# Minibinder substitutions against an Actinomadura pelletieri protein

The target is the polymerase nucleotidyl transferase domain-containing protein from Actinomadura pelletieri.

Target sequence: MRCPKVTGPIKRSVTVLPQGVSKAQFAEARGILRAEAGHYGGDIAVQGSRAKYTGPNSDIEIAIRVSAARFNQAIRERFGTPNPRSAKEDTMLHAMRVGRIQAGEAGLRRVRKQLERVFGLEADLSVVRIGGQFDQRP

Starting minibinder: QSEEELEIEAALTELQNETSSDYYEEIYEPDVEDGDVTMEQFLRRLLRRATSRRTRRIIRRLLRLYRRRQ

Predicted complex (target, then binder):
């Protein structure tokens, strides 16, 4: 019964590292997210079924979890008022319906690529609405 | 919601899961393309760039669904 415990406050949310990712890599990734995407929020989750397996084409899915209000604000900030029946409008409506904004639409493309360099793996990055379809592990 | 709309939503989600999160950005230039590009036109551009057989299958399914919607 002698397990090391994290003594820091409010650090219990990250007790299990993603498979194939070292503690140092994850700490670096969180630092990048705080610096470059902190305006969305600091609630970071690893998602996706491939996080359970180490395979030749494994990737890592990272979500910035935000409230519904912050999510709706992000939609307005990133999409504005797209032209009717445009691809941008369809993408916005889909994001609103499923509760996920991909890194590109969220202005986080460079951040996603930085994470890929840190992990040495393909990475997906998104902003997700808490309680939405993509706020749950597969 | 129509069953066709649910199929489109599921296929779009599947496409996003099969490609990088910025697949729209490589082909999509928001300032120039917002007003004139339909989803069918966008998907055709994406299909020309897709290399995975699974990704191409999903895009072709989306193209069929959008054409029927019209």
């Amino acid at each position: 019964m002698r397990c090391p415990k994290v003594t820091g406050p409010i650090k219990r949310s990250v007790t299990v590292l993603p498979q194939g990712v070292s503690k140092a890599q994850f700490a670096e990734a969180r630092g990048i997210l705080r610096a470059e995407a902190g305006h969305y929020g600091g609630d970071i989750a690893v998602q996706g079924s491939r996080a359970k397996y180490t395979g030749p084409n494994s990737d890592i899915e990272i979500a910035i979890r935000v409230s519904a209000a912050r999510f709706n604000q992000a939609i307005r900030e990133r999409f504005g008022t797209p032209n009717p029946r445009s691809a941008k409008e369809d993408t916005m409506l889909h994001a609103m319906r499923v509760g996920r904004i991909q890194a590109g639409e969220a202005g986080l493309r460079r951040v996603r690529k930085q994470l890929e360099r840190v992990f040495g793996l393909e990475a997906d990055l998104s902003v997700v609405r808490i309680g939405g379809q993509f706020d749950q592990r597969p | 919601q129509s069953e066709e709309e649910l199929e489109i939503e599921a296929a779009l989600t599947e496409l996003q899961n099969e490609t990088s999160s910025d697949y729209y950005e490589e082909i999509y230039e928001p300032d120039v393309e917002d007003g004139d590009v339909t989803m069918e036109q966008f998907l055709r551009r994406l299909l020309r760039r897709a290399t995975s057989r699974r990704t191409r299958r999903i895009i072709r399914r989306l193209l069929r669904l959008y054409r029927r919607r019209q």

All structures and binding effects here are computed, and none has been measured experimentally.

Candidate 1. Q16E with Y24R is a large predicted loss for binding against the starting design, which remains the template (the best design so far). In the template, Gln16 on helix 1 hydrogen-bonds to target His94 and Arg100, and Tyr24 on helix 2 rests against target Thr91 and Glu105. The candidate has no reliable modeled placement, and either substitution could be responsible.

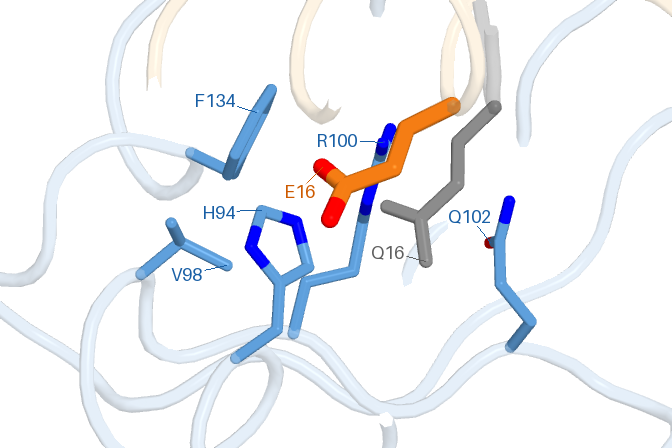
Q16E overlaid on the template pose, with the old side chain gray, the new one orange, and target residues including His94 and Arg100 blue. Throughout, dashed lines are the polar contacts of just the one model drawn; the text follows the consensus of the predictions, so the two can differ.

Candidate 2. In the models, E9K with M39F appears to compromise binding severely. Template Glu9 on helix 1 lies against target Arg97 and Val98, while Met39 on helix 3 meets target Ala87 and Asp90. Lysine may be repelled by the arginine, and a rigid ring may fit less well than flexible methionine, but the complex is too uncertain to tell.

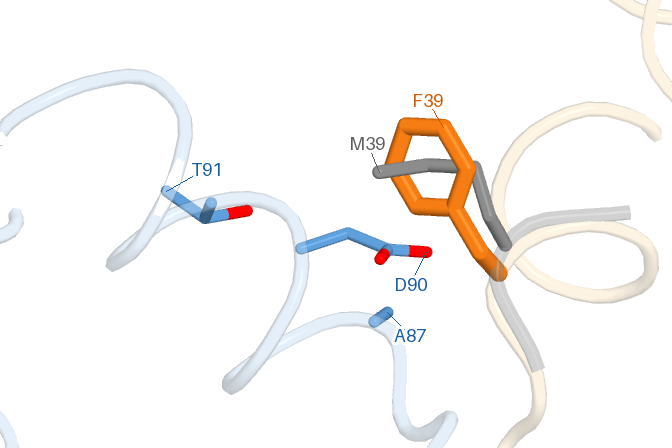
M39F overlaid on the template pose, with target Ala87, Asp90 and Thr91.

Candidate 3. For the T13A and E25Q variant, predicted affinity falls sharply. Template Thr13 hydrogen-bonds to target His94 and touches Phe134. Template Glu25 hydrogen-bonds to the backbone of target Gly104 and forms a salt bridge with Arg109. The substitutions remove a hydroxyl and a negative charge together, so their effects cannot be separated.

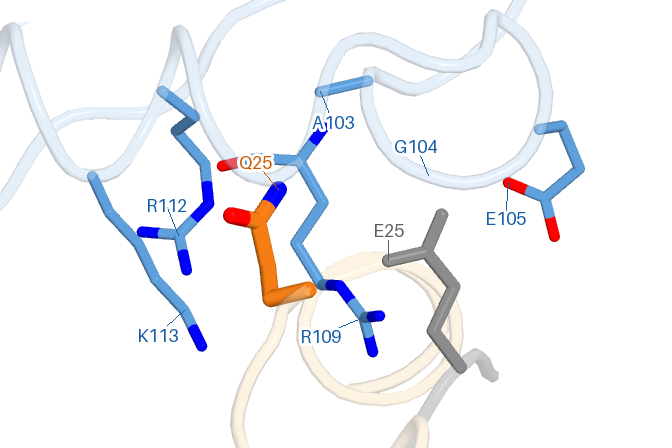
E25Q overlaid on the template pose, with target Gly104, Arg109 and Arg112.

Candidate 4. N17E with E25V is a predicted loss for binding. Template Asn17 hydrogen-bonds to target Arg100, which glutamate could in principle also engage. Valine at binder position 25 cannot keep the salt bridge to target Arg109 and is less suited to a helix. No dependable pose emerges to show which change matters.

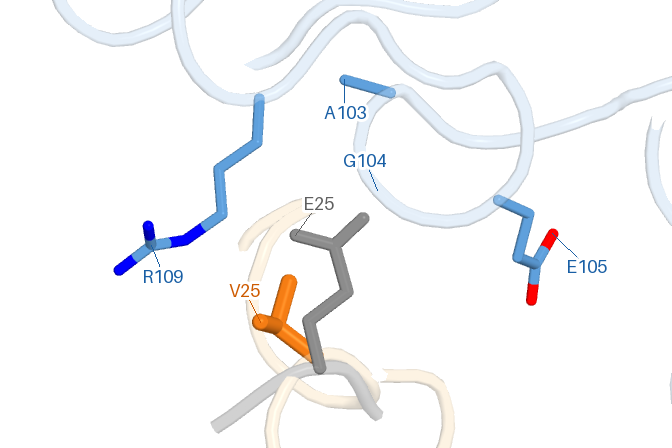
E25V beside target Gly104, Glu105 and Arg109.

Candidate 5. As modeled, E9D with Q16Y appears to compromise binding. Where Glu9 only leans on the target, binder Asp9 gains a hydrogen bond to target His94 and a salt bridge to Arg97. Binder Tyr16 lies against target His94 but gives up glutamine's hydrogen bonds to His94 and Arg100. That loss plausibly outweighs the aspartate's new contacts.

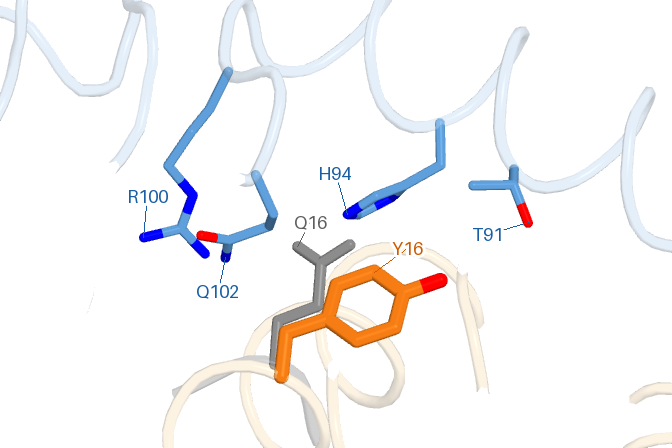
Q16Y beside target Thr91, His94, Arg100 and Gln102.

Candidate 6. With Y24P and D34A, expected affinity drops far below the template's, and the binder cannot be placed reliably. Proline removes the ring that meets target Thr91 and Glu105 and, lacking a backbone NH, may distort helix 2. Alanine cannot make the salt bridge that binder Asp34 extends from its loop to target Lys88.

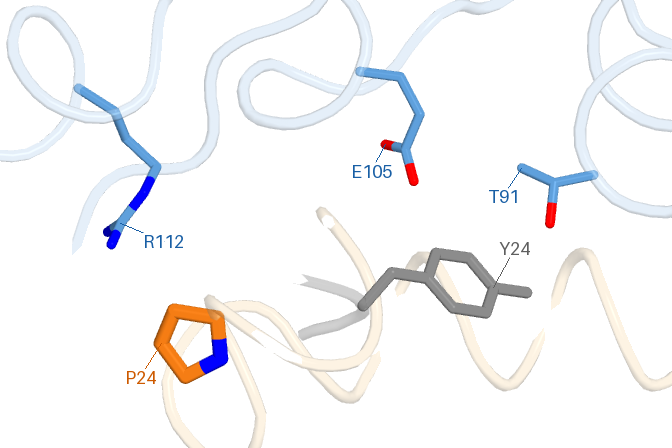
Y24P overlaid on the template pose, with target Thr91, Glu105 and Arg112.

Candidate 7. Q16Y with Y28S is a computed loss for binding. It replaces the amide that bonds to target His94 and Arg100, along with the helix 2 ring that covers target Lys88. The new contacts are uncertain. A second setback involving Q16Y suggests that glutamine suits this site, although neither candidate isolates it.

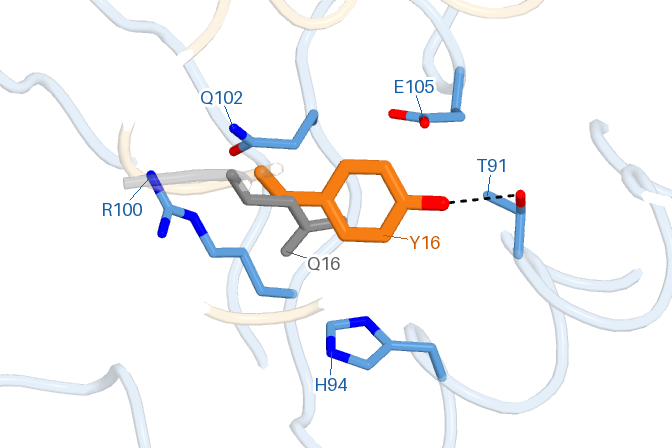
Q16Y with target His94, Arg100, Gln102 and Glu105.

Candidate 8. In the prediction, T13V with S21N appears to be neutral, and the template stays. Binder Val13, similar in shape to threonine, keeps the contact with target Phe134 but loses the hydrogen bond to His94. Binder Asn21 touches target Arg112 as serine does, while binder Asn17 loses its bond to target Arg100. Neither hydrogen bond seems essential here.

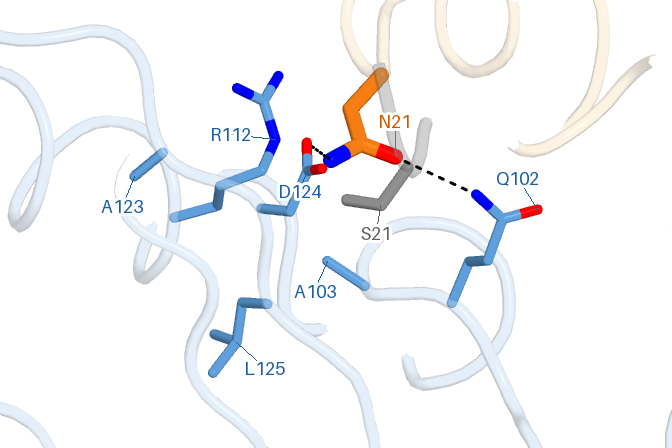
S21N beside target Gln102, Arg112 and Asp124.

Candidate 9. For the E9Y and T38W variant, predicted affinity falls steeply. Tyrosine puts an uncharged ring in place of the acid beside target Arg97 and Val98. Tryptophan replaces a loop threonine that only grazes target Arg85 and Ala87. Either bulky group might crowd the interface, but there is no trustworthy pose to check.

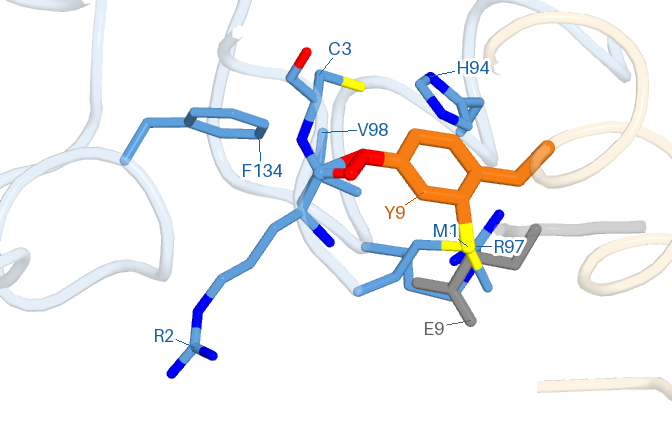
E9Y with target His94, Arg97, Val98 and Phe134.

Candidate 10. E9N with G35S is a large modeled loss for binding, with no well-defined complex. Asparagine removes the negative charge near target Arg97, as the lysine and tyrosine at binder position 9 also do, which suggests that an acid is preferred. Template Gly35 makes only slight contact with target Asn83, though replacing it could restrict the loop.

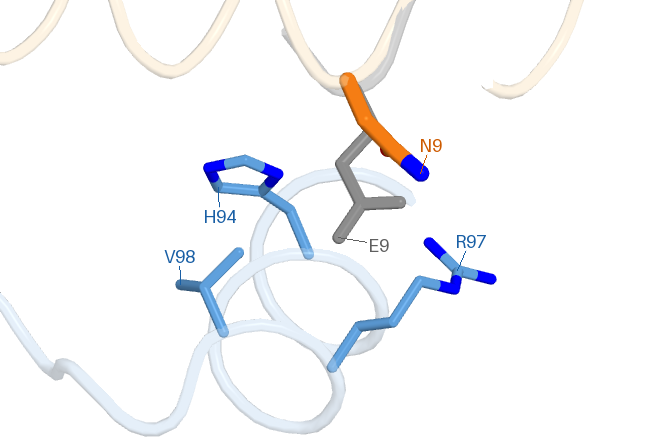
E9N overlaid on the template pose, with target His94, Arg97 and Val98.

Candidate 11. In the models, E5Q with Y66F appears to boost binding, and this candidate becomes the template. Binder position 5 has no lasting target contact before or after. On helix 4, Phe66 settles against target Asp90, which tyrosine only brushes. Binder Glu9 and Thr13 also gain backbone hydrogen bonds with target His94. The binder may be seated more closely, but neither substitution can be credited alone.

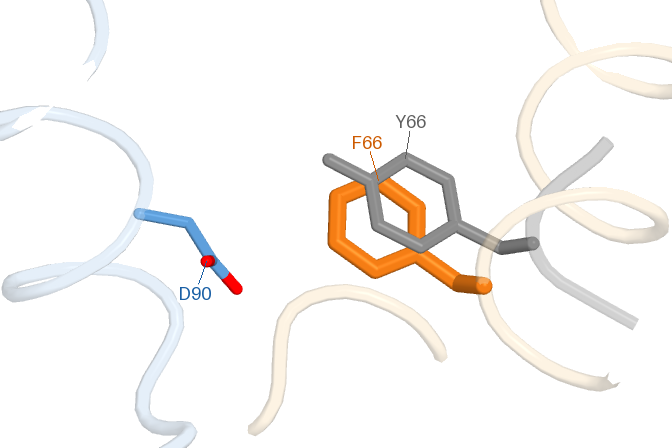
Y66F beside target Asp90.

Candidate 12. For the E9D and N17D variant, predicted affinity rises, and both substitutions join the template. Binder Asp9 adds a salt bridge to target Arg97 while still hydrogen-bonding to His94. Binder Asp17 turns a hydrogen bond with target Arg100 into a salt bridge. Pairing short acids with these arginines probably outweighs losing the backbone bond between binder Thr13 and target His94, and the contact between binder Arg69 and target Arg85.

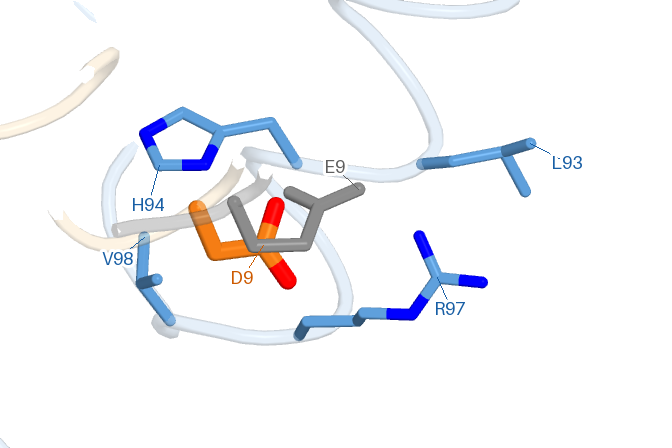
E9D beside target His94, Arg97 and Val98.

Candidate 13. L12F with S21N is a large predicted loss for binding, and the placement becomes uncertain. Template Leu12 sits against target His94, while Ser21 touches target Arg112 and hydrogen-bonds to Asp124. Since S21N is tolerated in candidate 8, phenylalanine is the likelier cause, although the template has changed since then.

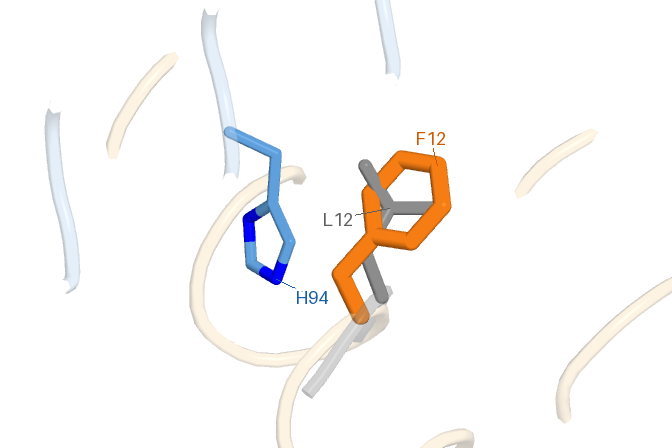
L12F overlaid on the template pose, with target His94.

Candidate 14. As computed, E25N with D34M appears to be neutral and is not kept. Binder Asn25 gives up salt bridges to target Arg109 and Arg112, and binder Ser21 and Tyr24 lose hydrogen bonds too. Whereas Asp34 only touches target Lys88, binder Met34 lies against target Ala87 and Lys88 and bonds to both, backbone to backbone. Gains in the loop may offset losses around helix 2.

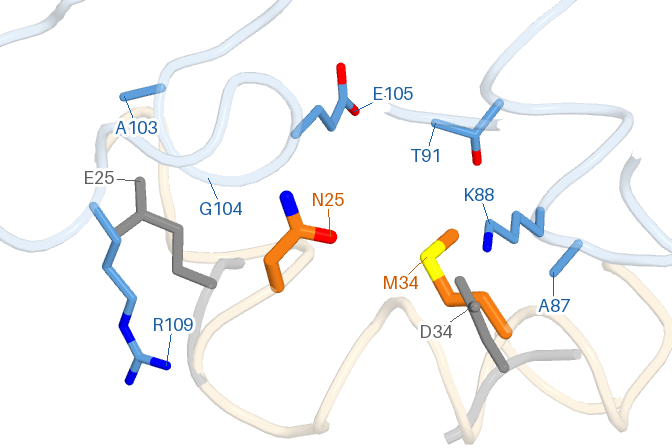
E25N and D34M with target Ala87, Lys88, Gly104 and Arg109.

Candidate 15. With Y24Q and E25A, expected affinity falls sharply, and no credible pose remains. Template Tyr24 hydrogen-bonds to target Glu105, and Glu25 pairs with target Arg109 and Arg112. Alanine cannot replace those salt bridges, and changing both neighbors without a compensating contact may leave helix 2 poorly anchored.

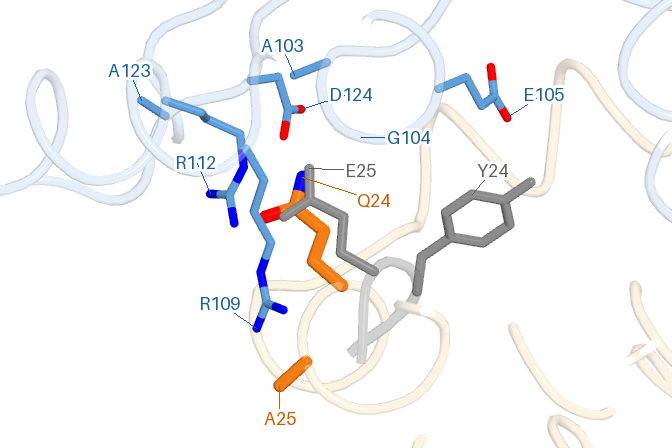
Y24Q and E25A overlaid on the template pose, with target Glu105, Arg109 and Arg112.

Candidate 16. S21N with P30R is a predicted gain for binding, and both are carried forward. Binder Asn21 loses serine's bond to target Asp124 and only skims Arg112. Binder Arg30 makes no stable contact, whereas proline has a backbone bond to target Lys88. The new contacts come from binder Glu33, which gains a salt bridge to target Arg78 and a backbone bond to Lys88. Removing proline may let helix 2 settle differently, though that substitution is not isolated.

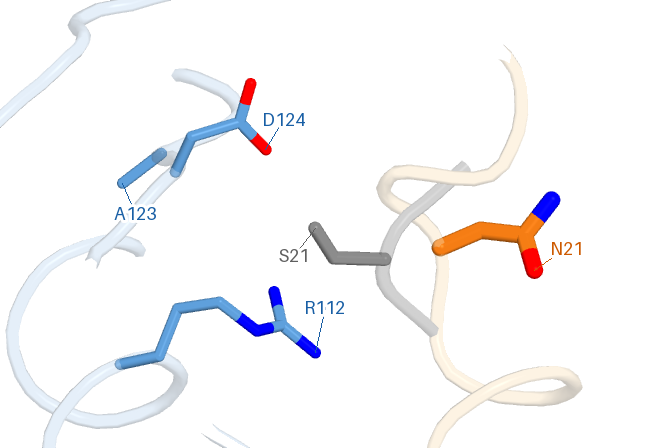
S21N beside target Arg112, Ala123 and Asp124.

Candidate 17. In the models, L12F with D34N appears to compromise binding severely, leaving no dependable pose. Template Asp34 now has no persistent target contact, while Leu12 still rests on target His94. Suspicion again falls on phenylalanine, though an effect of asparagine on the loop cannot be excluded.

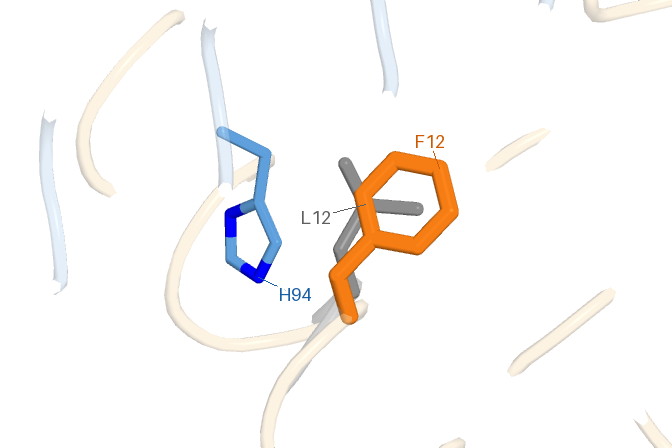
L12F superimposed on the template pose, beside target His94.

Candidate 18. For the L12Y and D17N variant, predicted affinity stays level, and the template is unchanged. Binder Tyr12 keeps the contact with target His94 and adds a hydrogen bond to Thr91, while binder Asn17 trades the salt bridge with target Arg100 for a hydrogen bond. These effects may cancel. A ring can therefore fit at position 12, so size alone does not explain the phenylalanine results, and the hydroxyl may matter.

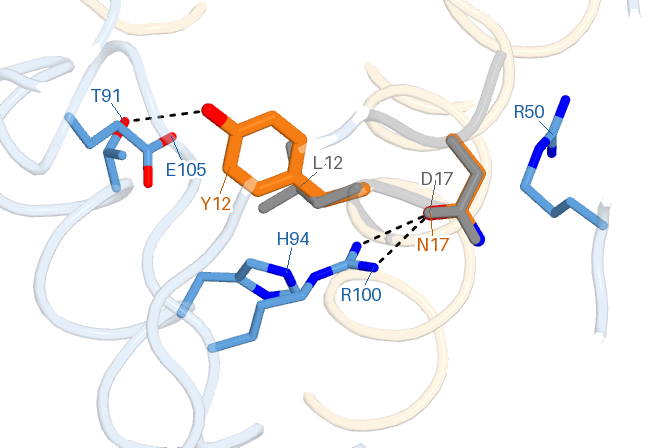
L12Y and D17N with target Thr91, His94 and Arg100.

The best design overall is candidate 16, which carries E5Q, E9D, N17D, S21N, P30R and Y66F. It is predicted to bind far better than the starting design, with a confidently modeled interface.

Final sequence: QSEEQLEIDAALTELQDETSNDYYEEIYERDVEDGDVTMEQFLRRLLRRATSRRTRRIIRRLLRLFRRRQ

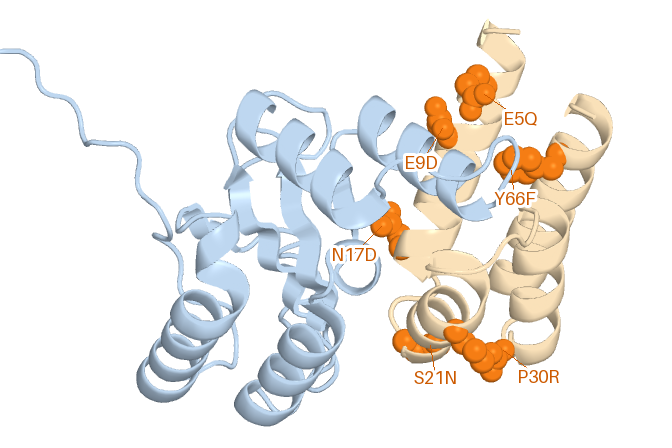
The final complex, with the target pale blue, the binder pale orange, and side chains that differ from the start as orange spheres.

The predictions favor a binder that meets this target's basic residues with acids. On helix 1, Asp9 and Asp17 pair with target Arg97 and Arg100. On helix 2, Asp22, Glu25 and Glu29 face the target patch of Arg109, Arg112 and Lys113, and Glu33 reaches target Arg78. Among these charges, binder Gln16 supplies an amide that bonds to target Arg100 and Glu105, and binder Tyr24 also bonds to that glutamate.

For packing, the models favor leucine at binder position 12 against target His94, with tyrosine a possible alternative, and threonine or valine at position 13 against target Phe134. Binder Val37 holds target Ala87 through a backbone hydrogen bond, and the binder's nonpolar Met39, Phe42 and Phe66 cover the area around target Ala87 and Asp90.

The predictions disfavor non-acidic residues at binder position 9, phenylalanine at 12, replacement of Gln16 or Tyr24, and probably proline within helix 2. Losing binder Glu25 is tolerated only alongside new loop contacts. Because every candidate changes two residues, each single-position preference is an inference.